Side-chain replacements in a minibinder against a ChsH2 OB-fold protein

The target was a ChsH2 C-terminal OB-fold domain-containing protein from Chloroflexota: MPDTKPTSTPESVDPSRLRLTNDDAANGPLGGTLIGFTCNECGSTVFGPAVFCQSCTSTDLEAVELGGKGILYSFTIVRIPPAGWPGDVPYVLGQVELPQGPQVLAEVIGCEHGDLKIGMAVEMVIQAVPAEHGGPDKAVYKWRPA

The starting design was a minibinder of 83 residues: MIELESPDRLVIRDEDGKVIAVVEIKEDHAEIYSEDAHVFALKHRDNVQITVRDSEDGEVLAAAVFDKKLGKLVEVDEPIPLN

Backbone model:
């Protein structure tokens, strides 16, 4: 019997935006950091991949780890989702401002909706979800109160 | 099509004029009621960004910005990005 079949290690839903750090976390929470780029000419920082600075057009960019902590900048409660929504309802989408400046949109979980307020501290949580086509699970990022 | 129904309410209609989503604007957030579209609405102070996407293929159907202070709804080309 094969003992070497692949483990269910999740893949980042988008490695250019979320880097996972738990290569051997079989039963632990998934860890990782958001990824961005800082322009060495003007200091502007963006979330996700870039080939040139949108502020000053420099190509002198440096990859940076943005971490996973921020402040809730805006949020929206989806009370009736479109048909076929696989998650719980109602659900919350939050725009979170990172200390480096970028804003990152993701679902907000782990709290009562009446407890949400602009300016509250939040932290990233990474969850494994099933892939659409039977590949490895995908690691997605969400926000929760810190 | 995204339409302003009142200062605190946006209505989204399909090509046949059927209401397929509603965005209610609250003091510090938006609330979404939808049926056949994924609606993204993000409020910051007096600005509400809205993007409507097809629920099956994710294609952008409409995008707008509503300036609540001016009562002005303007269609835009830059949608709220998916993560």
């Amino acid at each position: 019997m094969p003992d070497t079949k692949p483990t269910s290690t999740p893949e980042s839903v988008d490695p250019s935006r979320l880097r996972l750090t738990n290569d051997d976390a079989a039963n632990g929470p998934l860890g990782g950091t958001l990824i961005g780029f800082t322009c060495n000419e003007c200091g502007s920082t963006v979330f996700g991949p870039a080939v040139f600075c949108q502020s000053c057009t420099s190509t002198d960019l440096e990859a940076v780890e943005l971490g996973g902590k921020g402040i809730l900048y805006s949020f929206t409660i989806v009370r009736i989702p479109p048909a076929g929504w696989p998650g719980d309802v109602p659900y919350v989408l939050g725009q979170v401002e990172l200390p480096q400046g970028p804003q990152v949109l993701a679902e907000v979980i782990g709290c009562e909706h009446g407890d949400l307020k602009i300016g509250m501290a939040v932290e990233m949580v990474i969850q494994a979800v099933p892939a659409e086509h039977g590949g490895p699970d995908k690691a997605v990022y969400k926000w929760r109160p810190a | 099509m995204i339409e302003l129904e009142s200062p605190d309410r946006l209505v989204i209609r399909d090509e046949d004029g059927k209401v397929i989503a509603v965005v209610e604007i609250k003091e510090d957030h938006a609330e979404i009621y939808s049926e056949d579209a994924h609606v993204f609405a993000l409020k910051h102070r007096d600005n509400v960004q809205i993007t409507v996407r097809d629920s099956e293929d994710g294609e952008v159907l409409a995008a707008a910005v509503f300036d609540k202070k001016l009562g002005k709804l303007v269609e835009v080309d830059e949608p709220i990005p998916l993560n």

The site centered on target residues Tyr73 to Ala83, a strand running into a proline-rich loop, with Leu93, Gln95 and Leu105 nearby. The binder's fourth strand paired with this stretch through backbone hydrogen bonds, and its fifth strand also lay against the target. All structures and binding outcomes here were computed, not measured. Each variant was compared with the parent sequence, meaning the best design up to that point.

1. The first replacement modeled was F40L, and it appeared to enhance binding greatly. On the binder's fifth strand, leucine met target Leu93, as phenylalanine had. Binder Leu42 meanwhile left target Leu105 and gained Ser74 and Phe75, so the smaller hydrophobic side chain may have let the strand settle more comfortably. F40L was carried forward into the parent sequence.

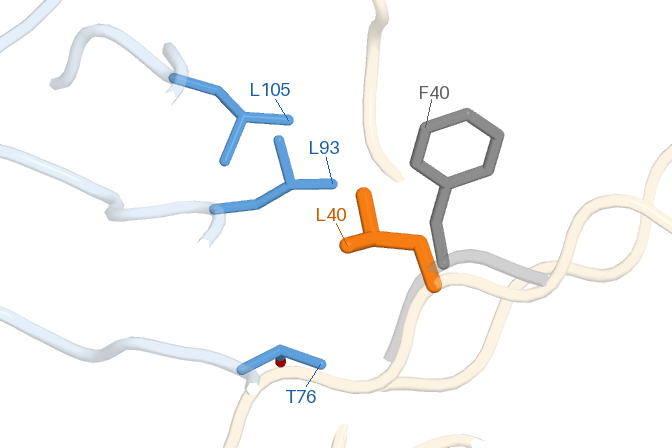
F40L, with the old side chain in gray, the new one in orange, and target Thr76, Leu93 and Leu105 in blue. Only one of the repeated predictions is pictured each time, with dashes for its possible hydrogen bonds; a bond that most other predictions lack is treated as absent in the text.

2. For the H44I variant, the predicted affinity declined sharply. His44, on the binder's fifth strand, had rested against target Tyr73 and hydrogen-bonded to its backbone. With isoleucine, the binder could not be placed reliably. A hydrocarbon side chain cannot make that bond, which probably contributed, as may the loss of the flat ring.

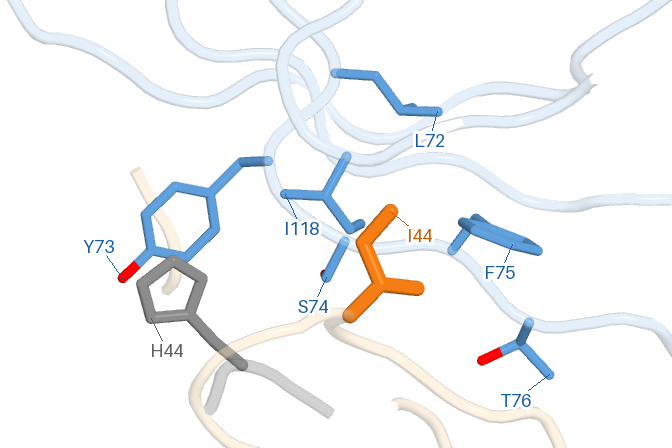
H44I laid onto the parent's pose, near target Tyr73, Ser74 and Phe75.

3. For the I32K variant, the computed strength of binding shrank drastically. Binder Ile32 had sat at the heart of the strand pairing, its backbone bonded to target Ile77, Arg79 and Ile80 and its side chain against Thr76 and Val78. Lysine gave no convincing complex, plausibly because a charge is costly to bury there.

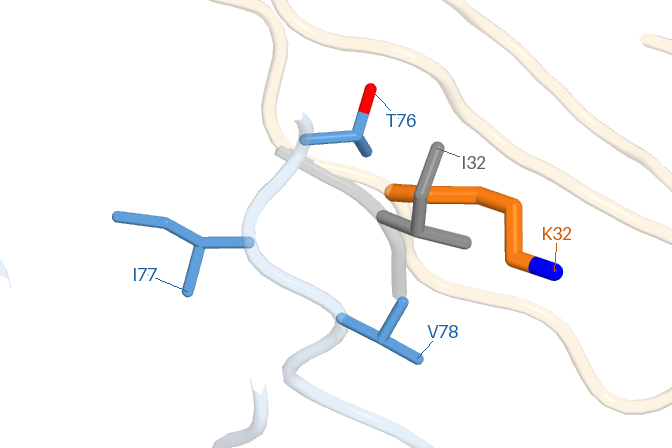
I32K beside target Thr76, Ile77 and Val78.

4. When A37Y was modeled, it appeared to impair binding. Ala37, in a binder loop, had only grazed target Pro82, and tyrosine did no more. Aromatic rings often stack on proline, but this one gained no such contact. The contacts did not explain the decline.

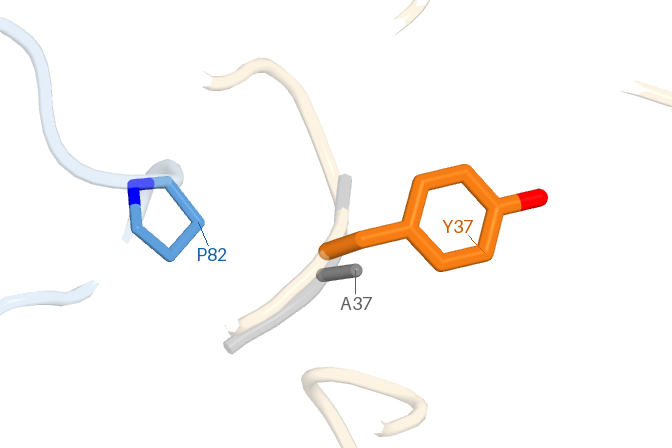
A37Y near target Pro82.

5. For the H29Q variant, the predicted affinity fell steeply. In the loop before the binder's fourth strand, glutamine still touched target Phe75 and Ile77, as histidine had. Elsewhere, binder Glu31 gained contact with target Ile77, and binder Leu40 lost target Leu93. These shifts offered no clear cause, though a ring may fit that hydrophobic surface better than a flexible amide.

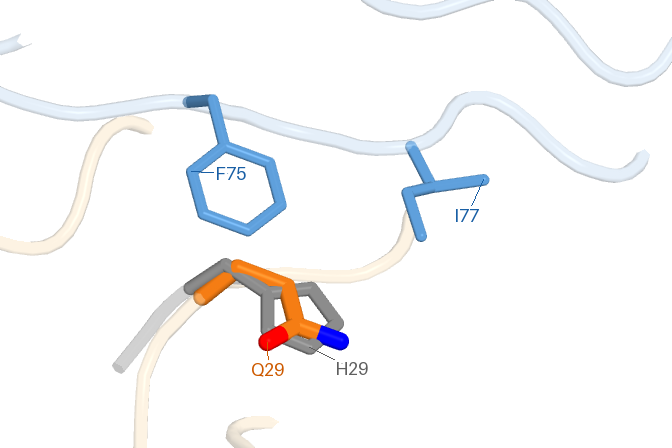
H29Q beside target Phe75 and Ile77.

6. For the E31R variant, the expected strength of binding shrank greatly. Glu31, on the binder's fourth strand, had lain along target Arg79 and formed a salt bridge with it. The replacement put two positive charges together, and their repulsion likely explained why no dependable bound arrangement emerged.

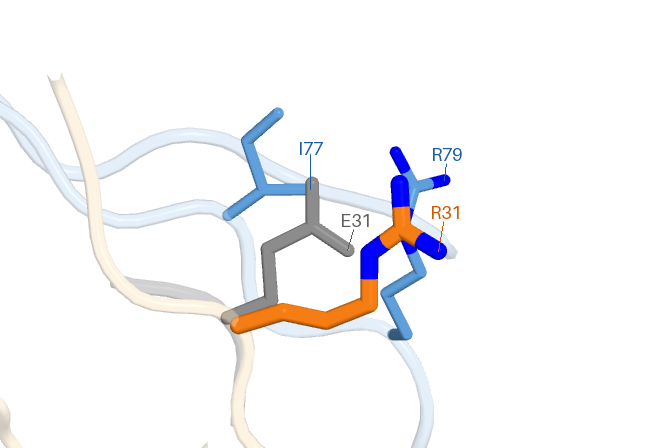
E31R laid onto the parent's pose, with target Ile77 and Arg79.

7. The replacement modeled here was E35P, and it appeared to enhance binding. In the loop after the binder's fourth strand, glutamate had merely brushed target Pro82 and Ala83, whereas proline sat against Ile80. Binder Ser55 also reached target Pro82, although binder Leu40 lost target Leu93. Proline restricts the backbone and may have steadied the loop while offering a nonpolar surface. E35P was kept, making the parent sequence F40L+E35P.

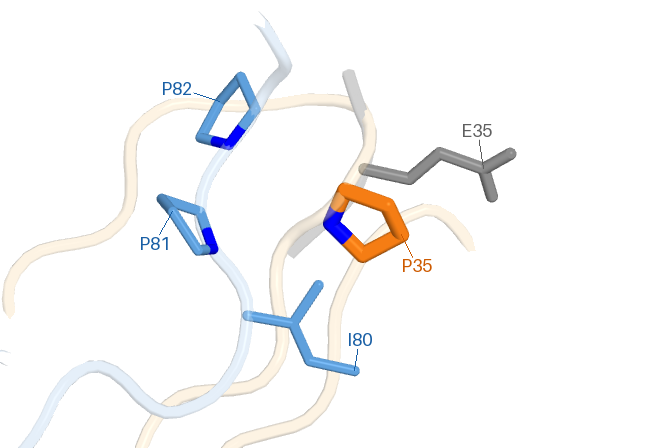
E35P beside target Ile80, Pro81 and Pro82.

8. For the H38I variant, the computed affinity declined. His38, on the binder's fifth strand, had leaned on target Pro82, which isoleucine scarcely reached. Binder Ala30 also lost its backbone hydrogen bond to target Thr76, and binder Leu42 and Asn83 parted from target Phe75 and Phe47, respectively. A flat ring seemed to suit the proline better than a branched chain.

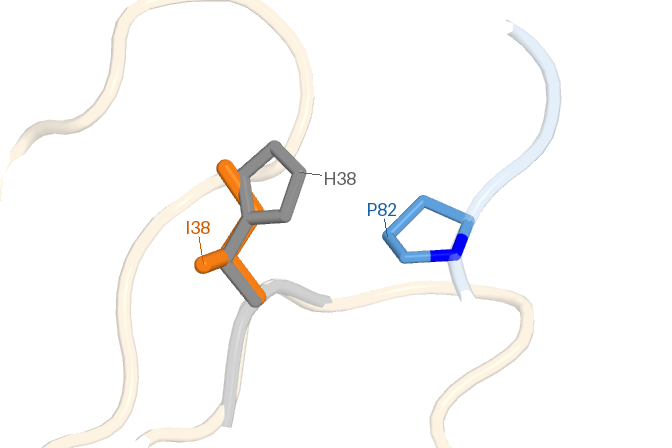
H38I near target Pro82.

9. For the I32V variant, the predicted strength of binding persisted at about the same level. Valine preserved the fourth strand's backbone bonds and the contact with target Val78, giving up only Thr76. Set beside the lysine result, this suggested that a branched hydrophobic side chain mattered more than its exact length. The parent sequence kept Ile32.

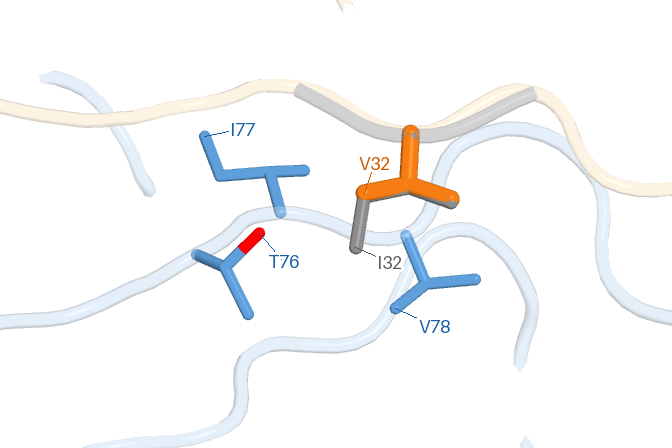
I32V beside target Thr76, Ile77 and Val78.

10. Y33L was modeled next, and it appeared to impair binding severely. On the binder's fourth strand, tyrosine had spanned target Arg79 and Ile80. Leucine reached only Ile80, and binder Ser55 came away from target Pro82. An aromatic face can lie along an arginine side chain, a role that leucine apparently could not fill.

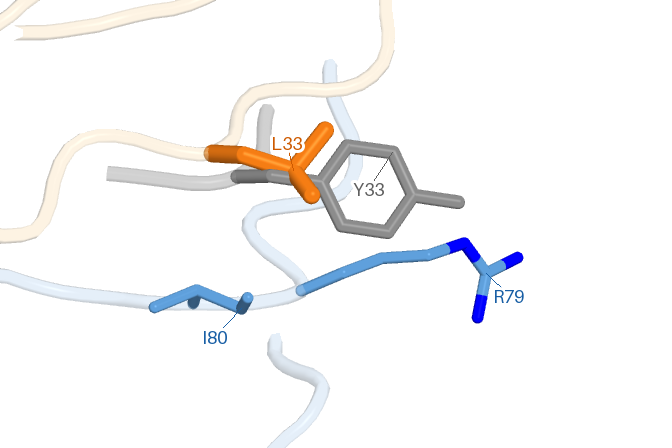
Y33L beside target Arg79 and Ile80.

11. For the E31K variant, the predicted affinity dropped sharply. Binder Glu31 had touched target Ile77 as well as forming its salt bridge with Arg79, and with lysine the binder's placement became uncertain. Both positive side chains had now fared alike, supporting the inference that charge pairing mattered here.

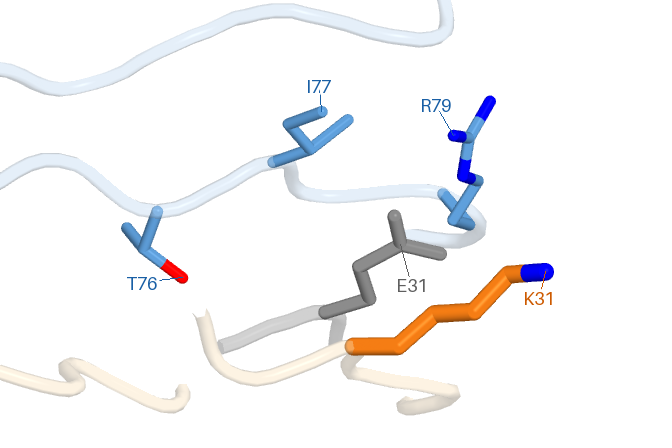
E31K laid onto the parent's pose, with target Thr76, Ile77 and Arg79.

12. For the A37F variant, the computed strength of binding shrank. Like alanine, phenylalanine only skimmed target Pro82, while binder Ser34 lost its side-chain hydrogen bond to the backbone of target Ile80. Together with the tyrosine result, this hinted that a large ring disturbed the binder's loop without adding useful contact.

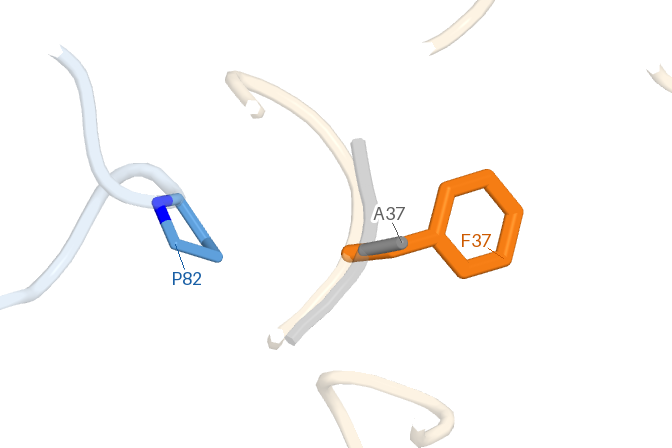
A37F near target Pro82.

13. When N83F was modeled, it appeared to leave binding essentially unaffected. Asn83, the binder's last residue, had touched target Phe47 and Leu105 and hydrogen-bonded to the latter's backbone. Phenylalanine lay against Leu93 and Leu105 without that bond. Binder Lys43 gained a backbone hydrogen bond to target Ser74, but binder Ala30 lost its bond to target Thr76, and binder Leu42 left target Phe75 and Gln95. Gains and losses may have canceled, and Asn83 stayed.

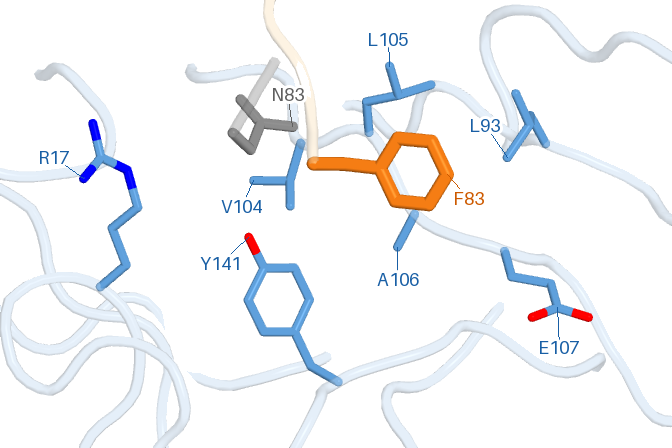
N83F among target residues including Leu93, Val104, Leu105 and Tyr141.

14. For the P35V variant, the expected affinity declined steeply. Proline had rested on target Ile80, but valine found no lasting contact from the same loop position. Binder Ala30, Ser55 and Asn83 also lost their respective links to target Thr76, Pro82 and Phe47. Since valine is nonpolar too, proline's advantage probably lay in its ring and constrained backbone.

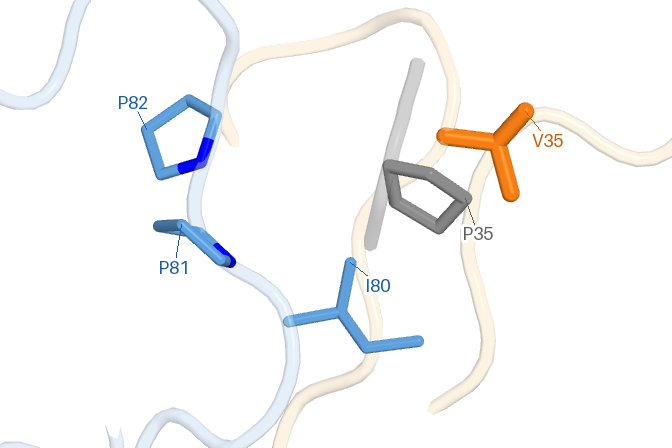
P35V near target Ile80, Pro81 and Pro82.

15. For the A41N variant, the predicted strength of binding shrank drastically. Ala41, on the binder's fifth strand, had hydrogen-bonded through its backbone to target Thr76. Asparagine could in principle make the same bond, yet it yielded no trustworthy complex. So close an approach may have left little room for a larger polar group.

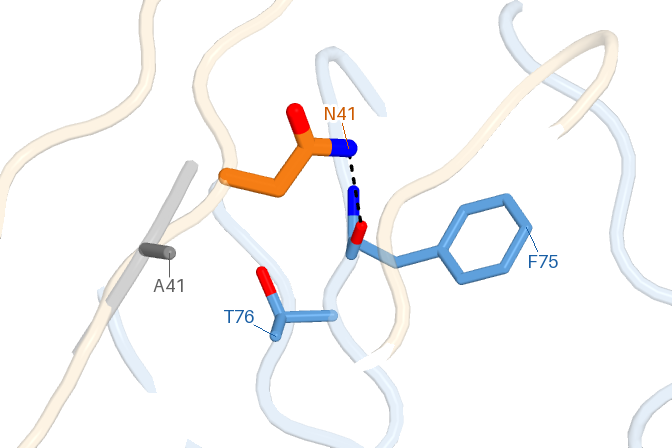
A41N beside target Phe75 and Thr76.

16. H29Q was modeled again, now in the parent sequence carrying Pro35, and it appeared to impair binding greatly. Binder His29 had still lain against target Phe75 and Ile77, and this time glutamine left the binder without a well-defined position. The preference for histidine thus held in both backgrounds.

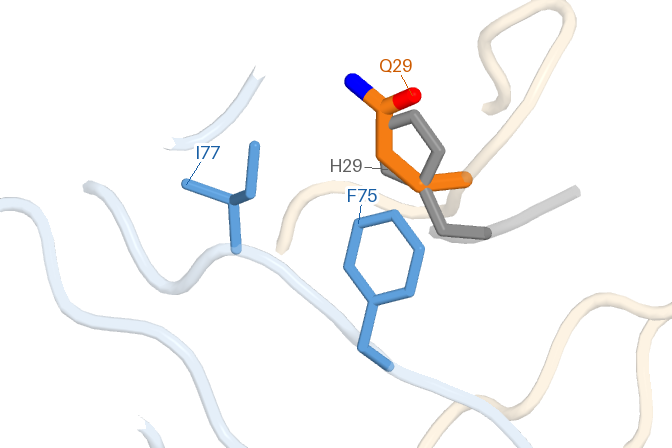
H29Q with target Phe75 and Ile77.

17. For the A41T variant, the computed affinity fell far below the parent's. Where alanine had allowed the binder's backbone to bond to target Thr76, threonine gave no reliable bound structure. Threonine generally suits strands, so added bulk or polarity, both shared with asparagine, was the likelier cause.

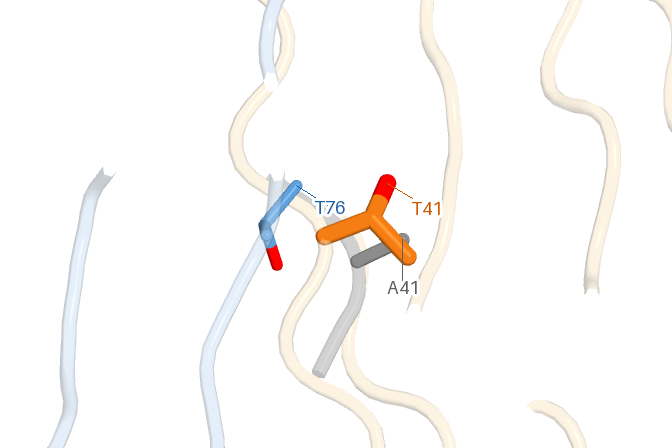
A41T beside target Thr76.

18. For the S34A variant, the predicted strength of binding held about steady. Ser34, in the binder loop after the fourth strand, had bonded to the backbone of target Ile80 through both its own backbone and its hydroxyl. Alanine kept only the backbone bond, suggesting that the hydroxyl added little. The replacement was not carried forward.

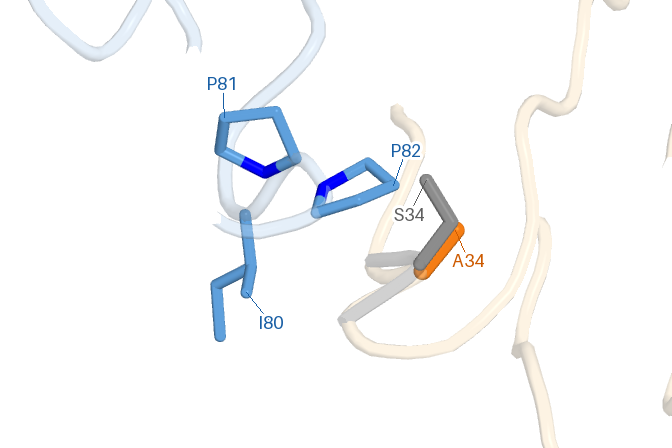
S34A beside target Ile80, Pro81 and Pro82.

The best design overall was F40L+E35P, predicted to bind far better than the starting design: MIELESPDRLVIRDEDGKVIAVVEIKEDHAEIYSPDAHVLALKHRDNVQITVRDSEDGEVLAAAVFDKKLGKLVEVDEPIPLN

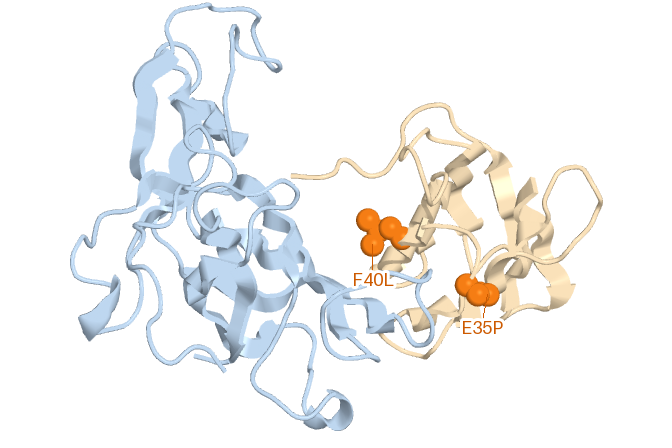
The whole final complex, with the target in pale blue, the binder in pale orange, and the F40L+E35P side chains as orange spheres.

The predictions favored a binder that paired its fourth strand with the target backbone from Ile77 to Ile80 and matched the side chains along it. That meant glutamate at binder position 31 opposite target Arg79, isoleucine or valine at 32 against target Val78, and tyrosine at 33 across target Arg79 and Ile80. Around this core, histidine was preferred at binder positions 29, 38 and 44, facing the rings of target Phe75, Pro82 and Tyr73, though only one alternative was tried at each. The predictions also favored proline at binder position 35, a small alanine at 41, and leucine over phenylalanine at 40, perhaps indirectly, since Leu40 had no steady target contact in the final complex.

Binder positions 34 and 83 tolerated the replacements tried. The changes to avoid, as computed, were a positive charge at 31 or 32, a large aromatic ring at 37, a bigger polar side chain at 41, and the loss of the rings at 29, 33, 35, 38 and 44.